The target is a bacterial nucleotidyltransferase domain-containing protein.

Target sequence: MKQLLHEKWLYNKFEMAAIKVPTIDKRKRIPQKAIDQVVQQIVEKFKPQKIILFGSYARGDFRRESDLDILVVMDTPLREIDQSLEIYRHLNVMFGLDLVVYTPEHLQERFDTQDWFVRDILKEGKVLYDAKTAKDRLATPVKRKSRFPKL

Starting nanobody (both chains are numbered sequentially): QVQLVESGGGLVQAGDSLRLACAASGITLSRFLIGWFRQAPGKEREYIARIGRDGGSTYYADSVKGRYTISRDNAKNTAYLQMNSLKPEDTANYYCAASLYNLRSLLSEDYAYWGQGTQVTVSS

Predicted structure:
């Protein structure tokens, strides 16, 4: 039942903006604007606690053909892999994307059991979004955004 | 509808070779890491091989290393498992599975799609 409803949701032909990038032969990296669009779309639809860049893009040793690697930390009633599929299909990206979902509890458990993969992500990854920091900015008076009218 | 269909199983004799195929529909397999698993009667499922999306990142369990070769043909939306020097202990139901995760350490729970399996029986 849950998997059938998931597939029906994917077949509901709603219009999603494609995140377009130059082809691999015409770029040296996935553009930062495309990365920002991925983050924005995930945050708006799925309300994650964190999004963490890892892999070659976080280390800075990516190649032209390298995928973008991100970890999405969020609550979900789905299997984490099924949640990853739902997010991935929602994004409609035109480049290689590795999207991993862990719940906060499962991420902590793997960290506590010395999973080297999880420890590497948390040690060397770059935070692209953090709901606590975003809430802090929103909870702080929006004077920063009010100041922007002078732009 | 997503479907993975294994084929190429059968009854063979020890020392024979066999090639399994995993044909995908409803997904573009080139976006997925592909794993092969096997399960003998009364035993736990064994993770035996994996190939990354680019075809270059492979893993083999010690029980099959040197005898099995995983490959993929993204143009045909299909993955393969070439099995050489088969032994009676290779008798099992063989499953292909697909994951969006391109990680070095995957558990069976990390695979989103699974085939129905194809039986391989190796007689002495």
């Amino acid at each position: 039942m849950k998997q059938l409803l998931h597939e029906k949701w994917l077949y509901n032909k709603f219009e999603m903006a494609a995140i377009k990038v130059p082809t691999i032969d015409k770029r040296k990296r996935i553009p930062q604007k495309a990365i920002d669009q991925v983050v924005q779309q995930i945050v708006e639809k799925f309300k994650p606690q964190k999004i963490i860049l890892f892999g070659s893009y976080a280390r800075g040793d990516f190649r032209r053909e390298s995928d973008l690697d991100i970890l999405v930390v969020m609550d979900t009633p789905l299997r984490e892999i099924d949640q990853s599929l739902e997010i991935y299909r929602h994004l409609n990206v035109m480049f290689g994307l590795d999207l991993v979902v862990y719940t906060p509890e499962h991420l902590q458990e793997r960290f506590d059991t010395q999973d080297w993969f999880v420890r590497d992500i948390l040690k060397e990854g770059k935070v692209l979004y953090d709901a606590k920091t975003a809430k802090d900015r929103l909870a702080t008076p929006v004077k920063r955004k009010s100041r922007f009218p002078k732009l | 509808q997503v479907q993975l269909v294994e084929s190429g199983g059968g009854l063979v004799q020890a020392g024979d070779s066999l090639r399994l195929a995993c044909a995908a529909s409803g997904i573009t397999l080139s976006r997925f890491l592909i794993g092969w698993f096997r399960q003998a009667p009364g035993k736990e499922r064994e993770y035996i091989a994996r190939i990354g999306r680019d075809g270059g990142s492979t893993y083999y369990a010690d029980s099959v290393k040197g005898r099995y070769t995983i490959s993929r043909d993204n143009a045909k939306n299909t993955a393969y498992l070439q099995m050489n020097s088969l032994k009676p202990e290779d008798t099992a139901n063989y499953y292909c599975a697909a994951s969006l995760y391109n990680l070095r350490s995957l558990l069976s729970e990390d695979y989103a799609y699974w085939g129905q399996g194809t039986q391989v029986t190796v007689s002495s």

All structures and outcomes here are model predictions, and none has been tested experimentally.

If I27W, R31I and A112G are made in the binder, is it stronger or weaker?

Result: Stronger, by prediction, so this mutant becomes the baseline for comparison. The pose shifts. In CDR1, I27 has no steady contact, whereas the broad W27 ring lies against target L85, Y88 and R89. I31 meets target Y88, as R31 did. In CDR3, G112 keeps the backbone hydrogen bond to target R79 but gives up alanine's packing on I81 and L85. No single mutation can take the credit.

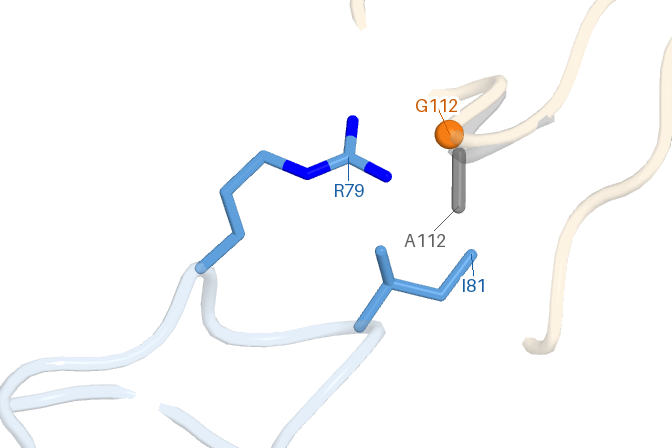
A112G near target R79 and I81, with the old binder laid onto the new pose (old side chain gray, new orange, target blue). Each close-up shows one of several predicted models, with close polar atoms joined by dashes; the description keeps to bonds found in a majority of the models.

Do A98L and S99Q damage binding?

Result: They don't; predicted binding improves, and both join the baseline. These CDR3 positions only graze target I81 before and after, so the contacts don't explain the gain.

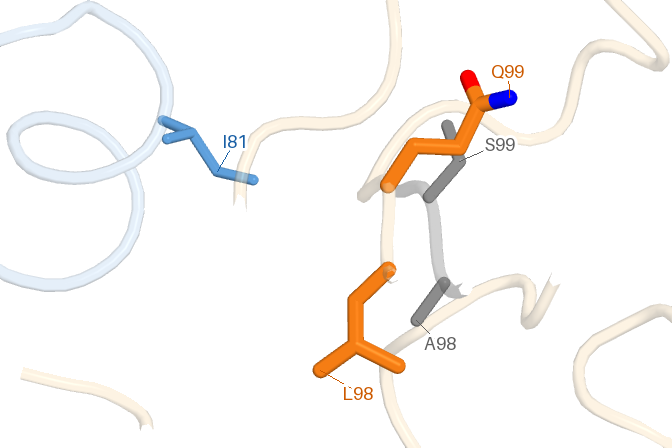
A98L and S99Q beside target I81.

Does the F32W, L98W mutant gain or lose affinity?

Result: It loses a great deal of predicted affinity, and no reliable pose emerges. Binder F32 in CDR1 rests on target L85, while L98 only brushes I81. Either tryptophan could be too bulky.

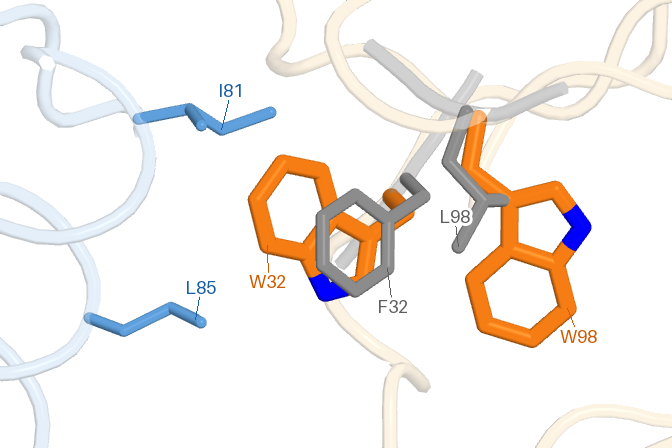
F32W and L98W with target I81 and L85.

With W27I and I31R, is the complex more or less stable?

Result: Much less stable in the model, with no dependable pose. Restoring these starting residues removes the ring that covers target L85, Y88 and R89 and puts a charge back beside Y88. The other accepted mutations may depend on this more hydrophobic CDR1.

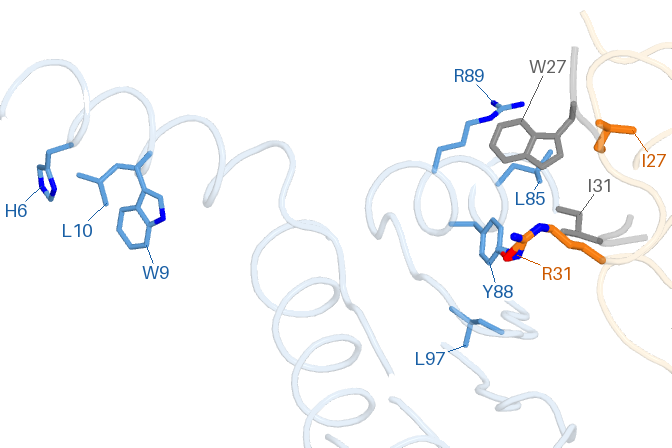
W27I and I31R with target residues including L85, Y88 and R89.

If I introduce F32W alone, does binding go down?

Result: Yes, predicted binding drops sharply, and the pose becomes uncertain. This mutation is thus harmful even without L98W. The space against target L85 seems to fit phenylalanine but not a larger double ring.

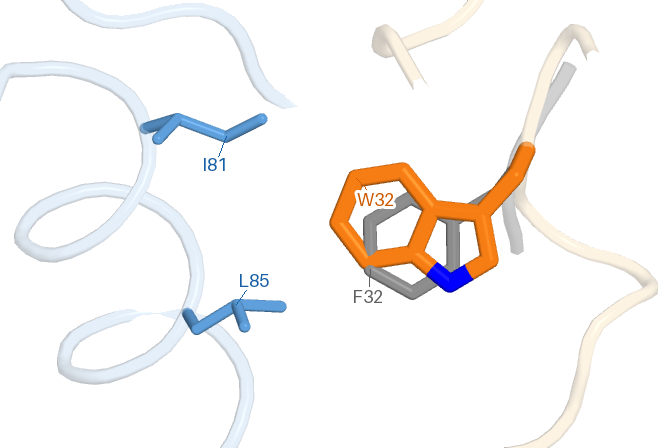
F32W with target I81 and L85.

Is Y113R a gain or a loss?

Result: A large predicted loss, without a trustworthy pose. Binder Y113 in CDR3 lies against target I81, D82 and L85 and hydrogen-bonds to D82. Arginine could in principle pair with that aspartate, but probably cannot replace the ring's hydrophobic packing.

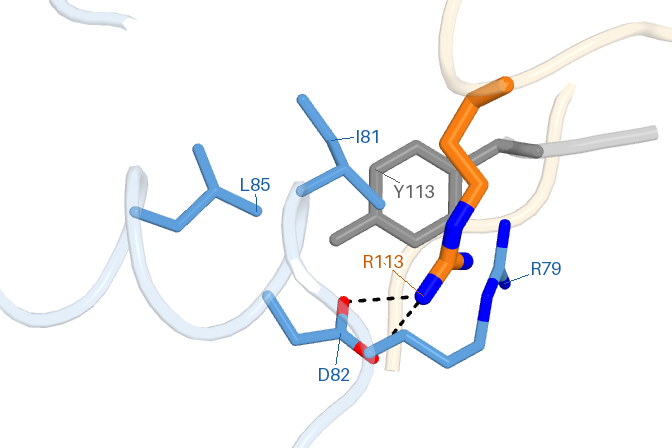
Y113R with target R79, I81, D82 and L85.

Do T28I, R53L and L100M make a stronger or weaker binder?

Result: Far weaker, by prediction, with no settled pose. Binder T28 has no steady contact, R53 in CDR2 forms salt bridges with target D67 and D98, and L100 in CDR3 meets target I81, L85 and Y88. Losing the salt bridges is a plausible cause, though R53L is not tested alone.

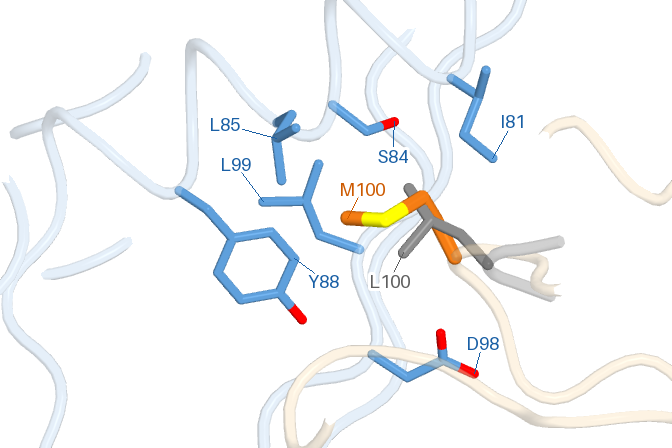
L100M with target residues including I81, L85 and Y88.

Does L100M by itself damage binding?

Result: It doesn't; predicted binding improves, and M100 enters the baseline. The side chain keeps target I81 and Y88 and trades L85 for S84, so flexible methionine may fit this helix face better. Binder Q1 gains a hydrogen bond to target R89, and N102 gains one to the D98 backbone plus packing on F54, while binder Y101 leaves target V100 and F117. The preceding loss therefore points to T28I, R53L or both.

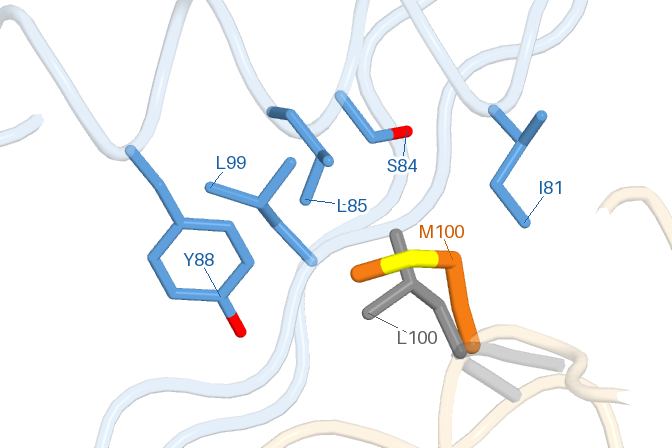
L100M with target I81, S84, L85, Y88 and L99.

Does the F32Q, N102V, L103F mutant gain or lose affinity?

Result: Predicted affinity falls steeply, and the model cannot place the binder reliably. Binder N102 in CDR3 hydrogen-bonds to target D69 and the D98 backbone, which valine's side chain cannot do. F32Q puts a polar group by target L85, and L103F enlarges a residue nestled against target V100, Y102 and F117. Any of these could contribute.

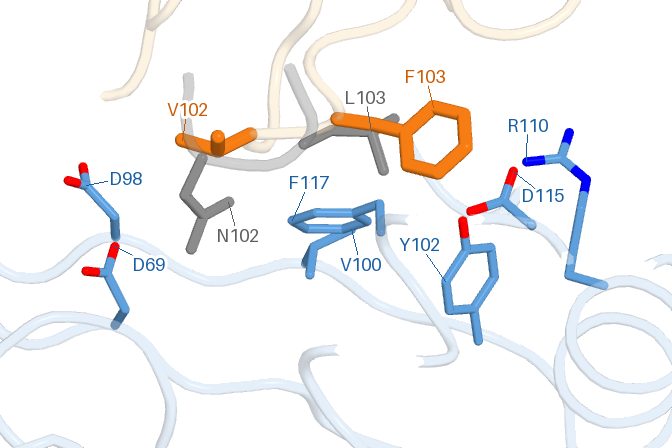
N102V and L103F laid onto the earlier design's pose, near target D69, D98, V100, Y102 and F117.

Does I31N leave the complex more or less stable?

Result: Much less stable, as modelled, with no clear pose. Binder I31 leans on target Y88, as the long starting arginine did. Short, polar asparagine probably offers that ring too little nonpolar surface.

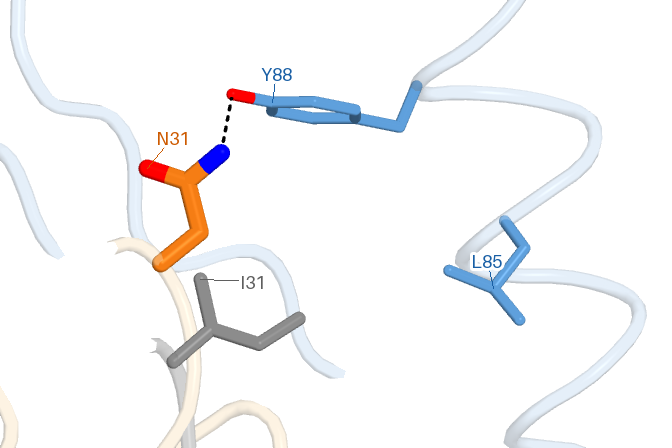
I31N with target L85 and Y88.

If I introduce G112Y, does binding go down?

Result: Yes, it is predicted to plunge, and no convincing pose remains. Binder G112 hydrogen-bonds to target R79 through its backbone. Alanine also allows that bond, but tyrosine may be too large for so close an approach.

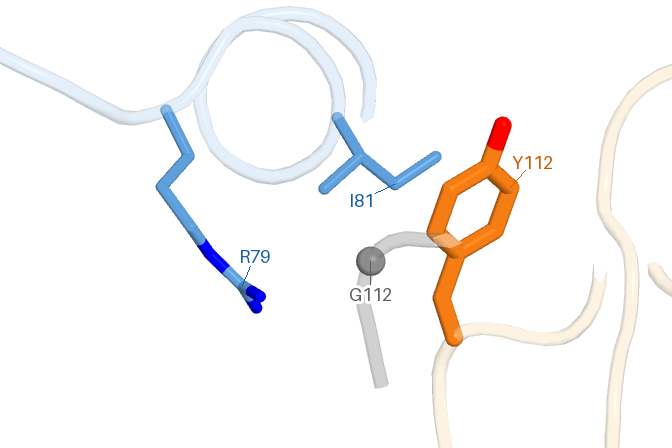
G112Y with target R79 and I81.

Is W27D a gain or a loss?

Result: A large predicted loss. Binder W27 covers target L85, Y88 and R89, whereas D27 makes no steady contact, even with the positive R89. Binder Q1 also loses target L85, E86 and R89, and new packing by Y101 and R104 does not compensate. Broad ring packing seems to matter more here than opposite charge.

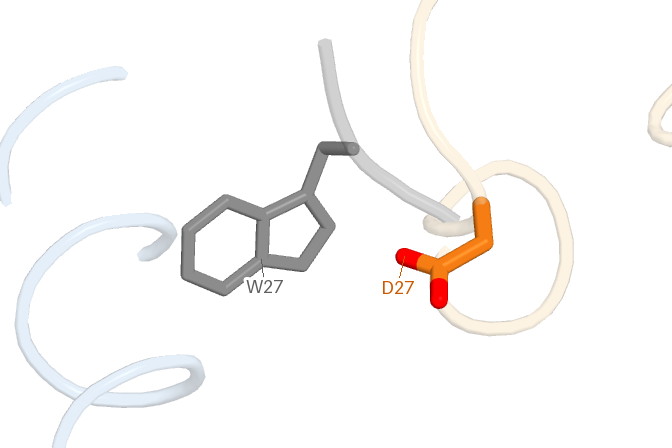
W27D, with the old binder laid onto the new pose.

Do L103A and Y113N make a stronger or weaker binder?

Result: Far weaker in the prediction, and the pose is unresolved. Both shrink side chains that meet hydrophobic surface: binder L103 on target V100, Y102 and F117, and Y113 on I81 and L85. Y113's hydrogen bond to target D82 is also at stake. Their separate costs are unknown.

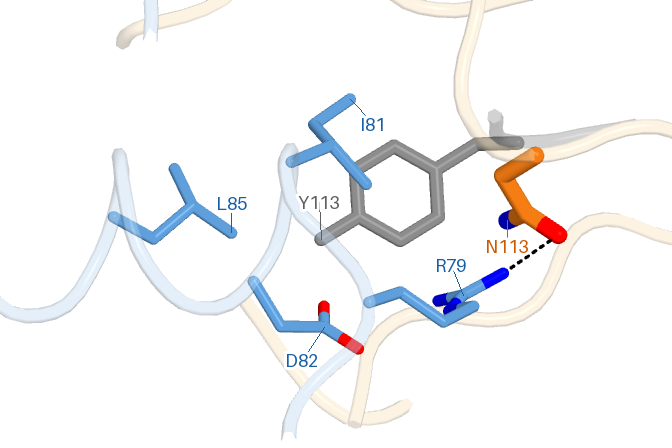
Y113N with target R79, I81, D82 and L85.

Does D110F damage binding?

Result: It does; predicted binding suffers badly. Binder D110 in CDR3 forms a salt bridge with target R110, while F110 instead settles on target F117 in a shifted pose. Binder E109 ends up near the like-charged target D115, and Q1 loses L85, E86 and R89. The salt bridge probably helps hold the binder's orientation.

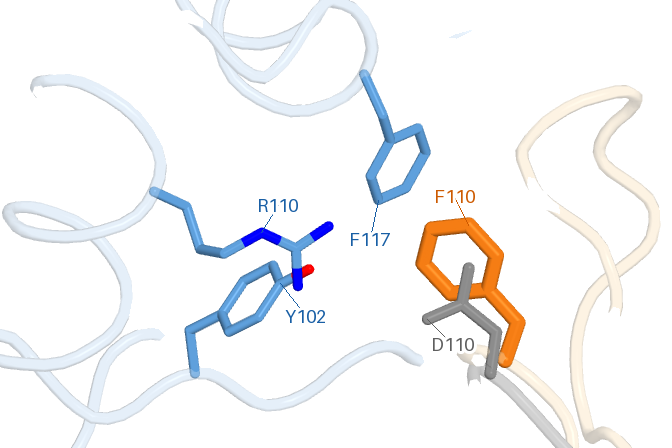
D110F near target Y102, R110 and F117, with the old binder laid onto the new pose.

Does the N102R, G112D mutant gain or lose affinity?

Result: It loses heavily in predicted affinity and has no credible pose. Binder N102 fits against target F54, D98 and L99, where arginine may be too long despite the nearby acids. Aspartate at binder 112 may disturb the backbone bond to target R79. Neither effect is isolated.

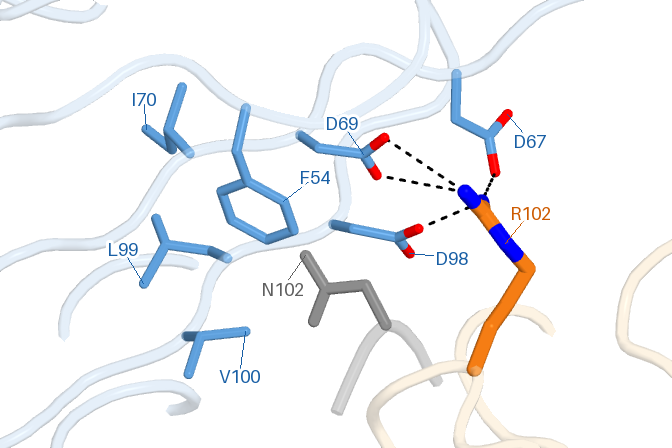
N102R with target residues including F54, D69, D98 and L99.

With Y101N, is the complex more or less stable?

Result: More stable, by prediction, and N101 joins the baseline. Binder Y101 in CDR3, well packed in the starting design, by now only skims target D98. Asparagine packs against that residue and hydrogen-bonds to it, and binder M100 gains contact with target V100. A small polar group seems more useful here than an underused ring.

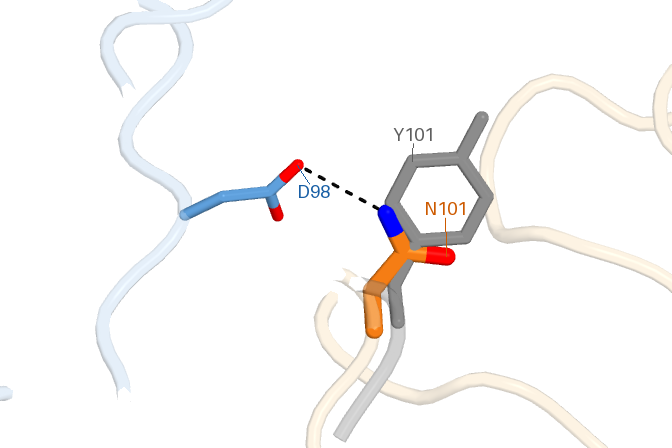
Y101N beside target D98.

If I introduce L103V, does binding go down?

Result: Yes, predicted binding drops, so leucine stays. Binder L103 reaches target Y102 and F117, while valine keeps only F117, and binder M100 loses target V100. Valine is probably too short to span this aromatic patch.

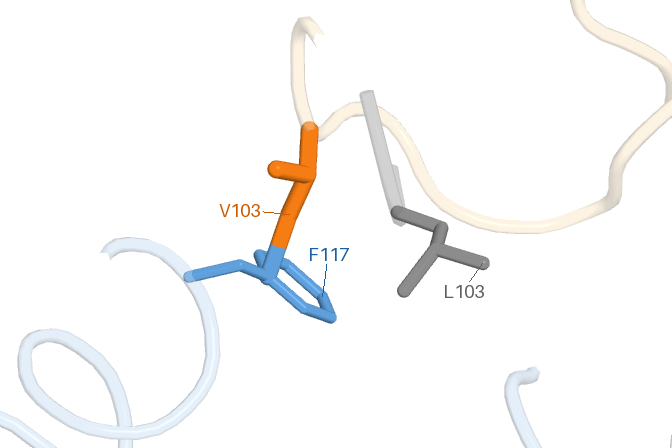
L103V near target F117, with the old binder laid onto the new pose.

The best design carries I27W, R31I, A98L, S99Q, L100M, Y101N and A112G. Its interface is modelled confidently, and it is predicted to bind far better than the starting nanobody.

Final sequence: QVQLVESGGGLVQAGDSLRLACAASGWTLSIFLIGWFRQAPGKEREYIARIGRDGGSTYYADSVKGRYTISRDNAKNTAYLQMNSLKPEDTANYYCALQMNNLRSLLSEDYGYWGQGTQVTVSS

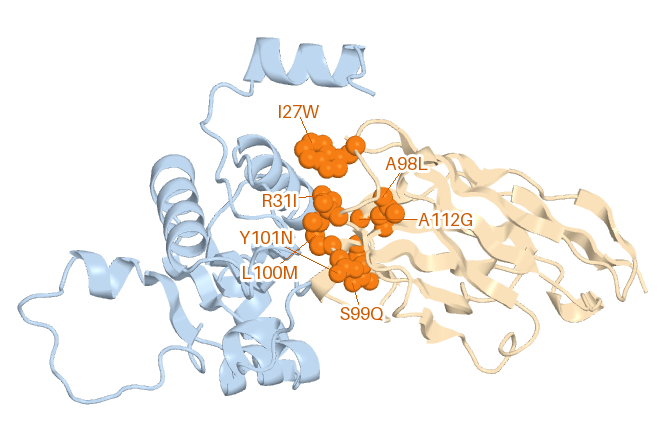
The final complex, with the target pale blue, the binder pale orange and the mutated side chains as orange spheres.

What does this target want from a binder?

The predictions favor hydrophobic cover for the target helix bearing I81, L85 and Y88: binder W27, I31, F32, M100 and Y113, whose tyrosine also hydrogen-bonds to target D82. A second patch, target Y102 and F117, prefers leucine at binder 103 to the shorter valine.

Around these patches they favor matched polar groups. Binder R53 pairs with target D67 and D98, N101 and N102 hydrogen-bond to D98 and its backbone, and E109 and D110 pair with target R110. A small residue at binder 112 lets the backbone reach target R79.

They disfavor extra bulk at binder 32 or 112, short polar residues at 27 or 31, arginine in place of the ring at 113, and trading the salt bridge at 110 for hydrophobic contact.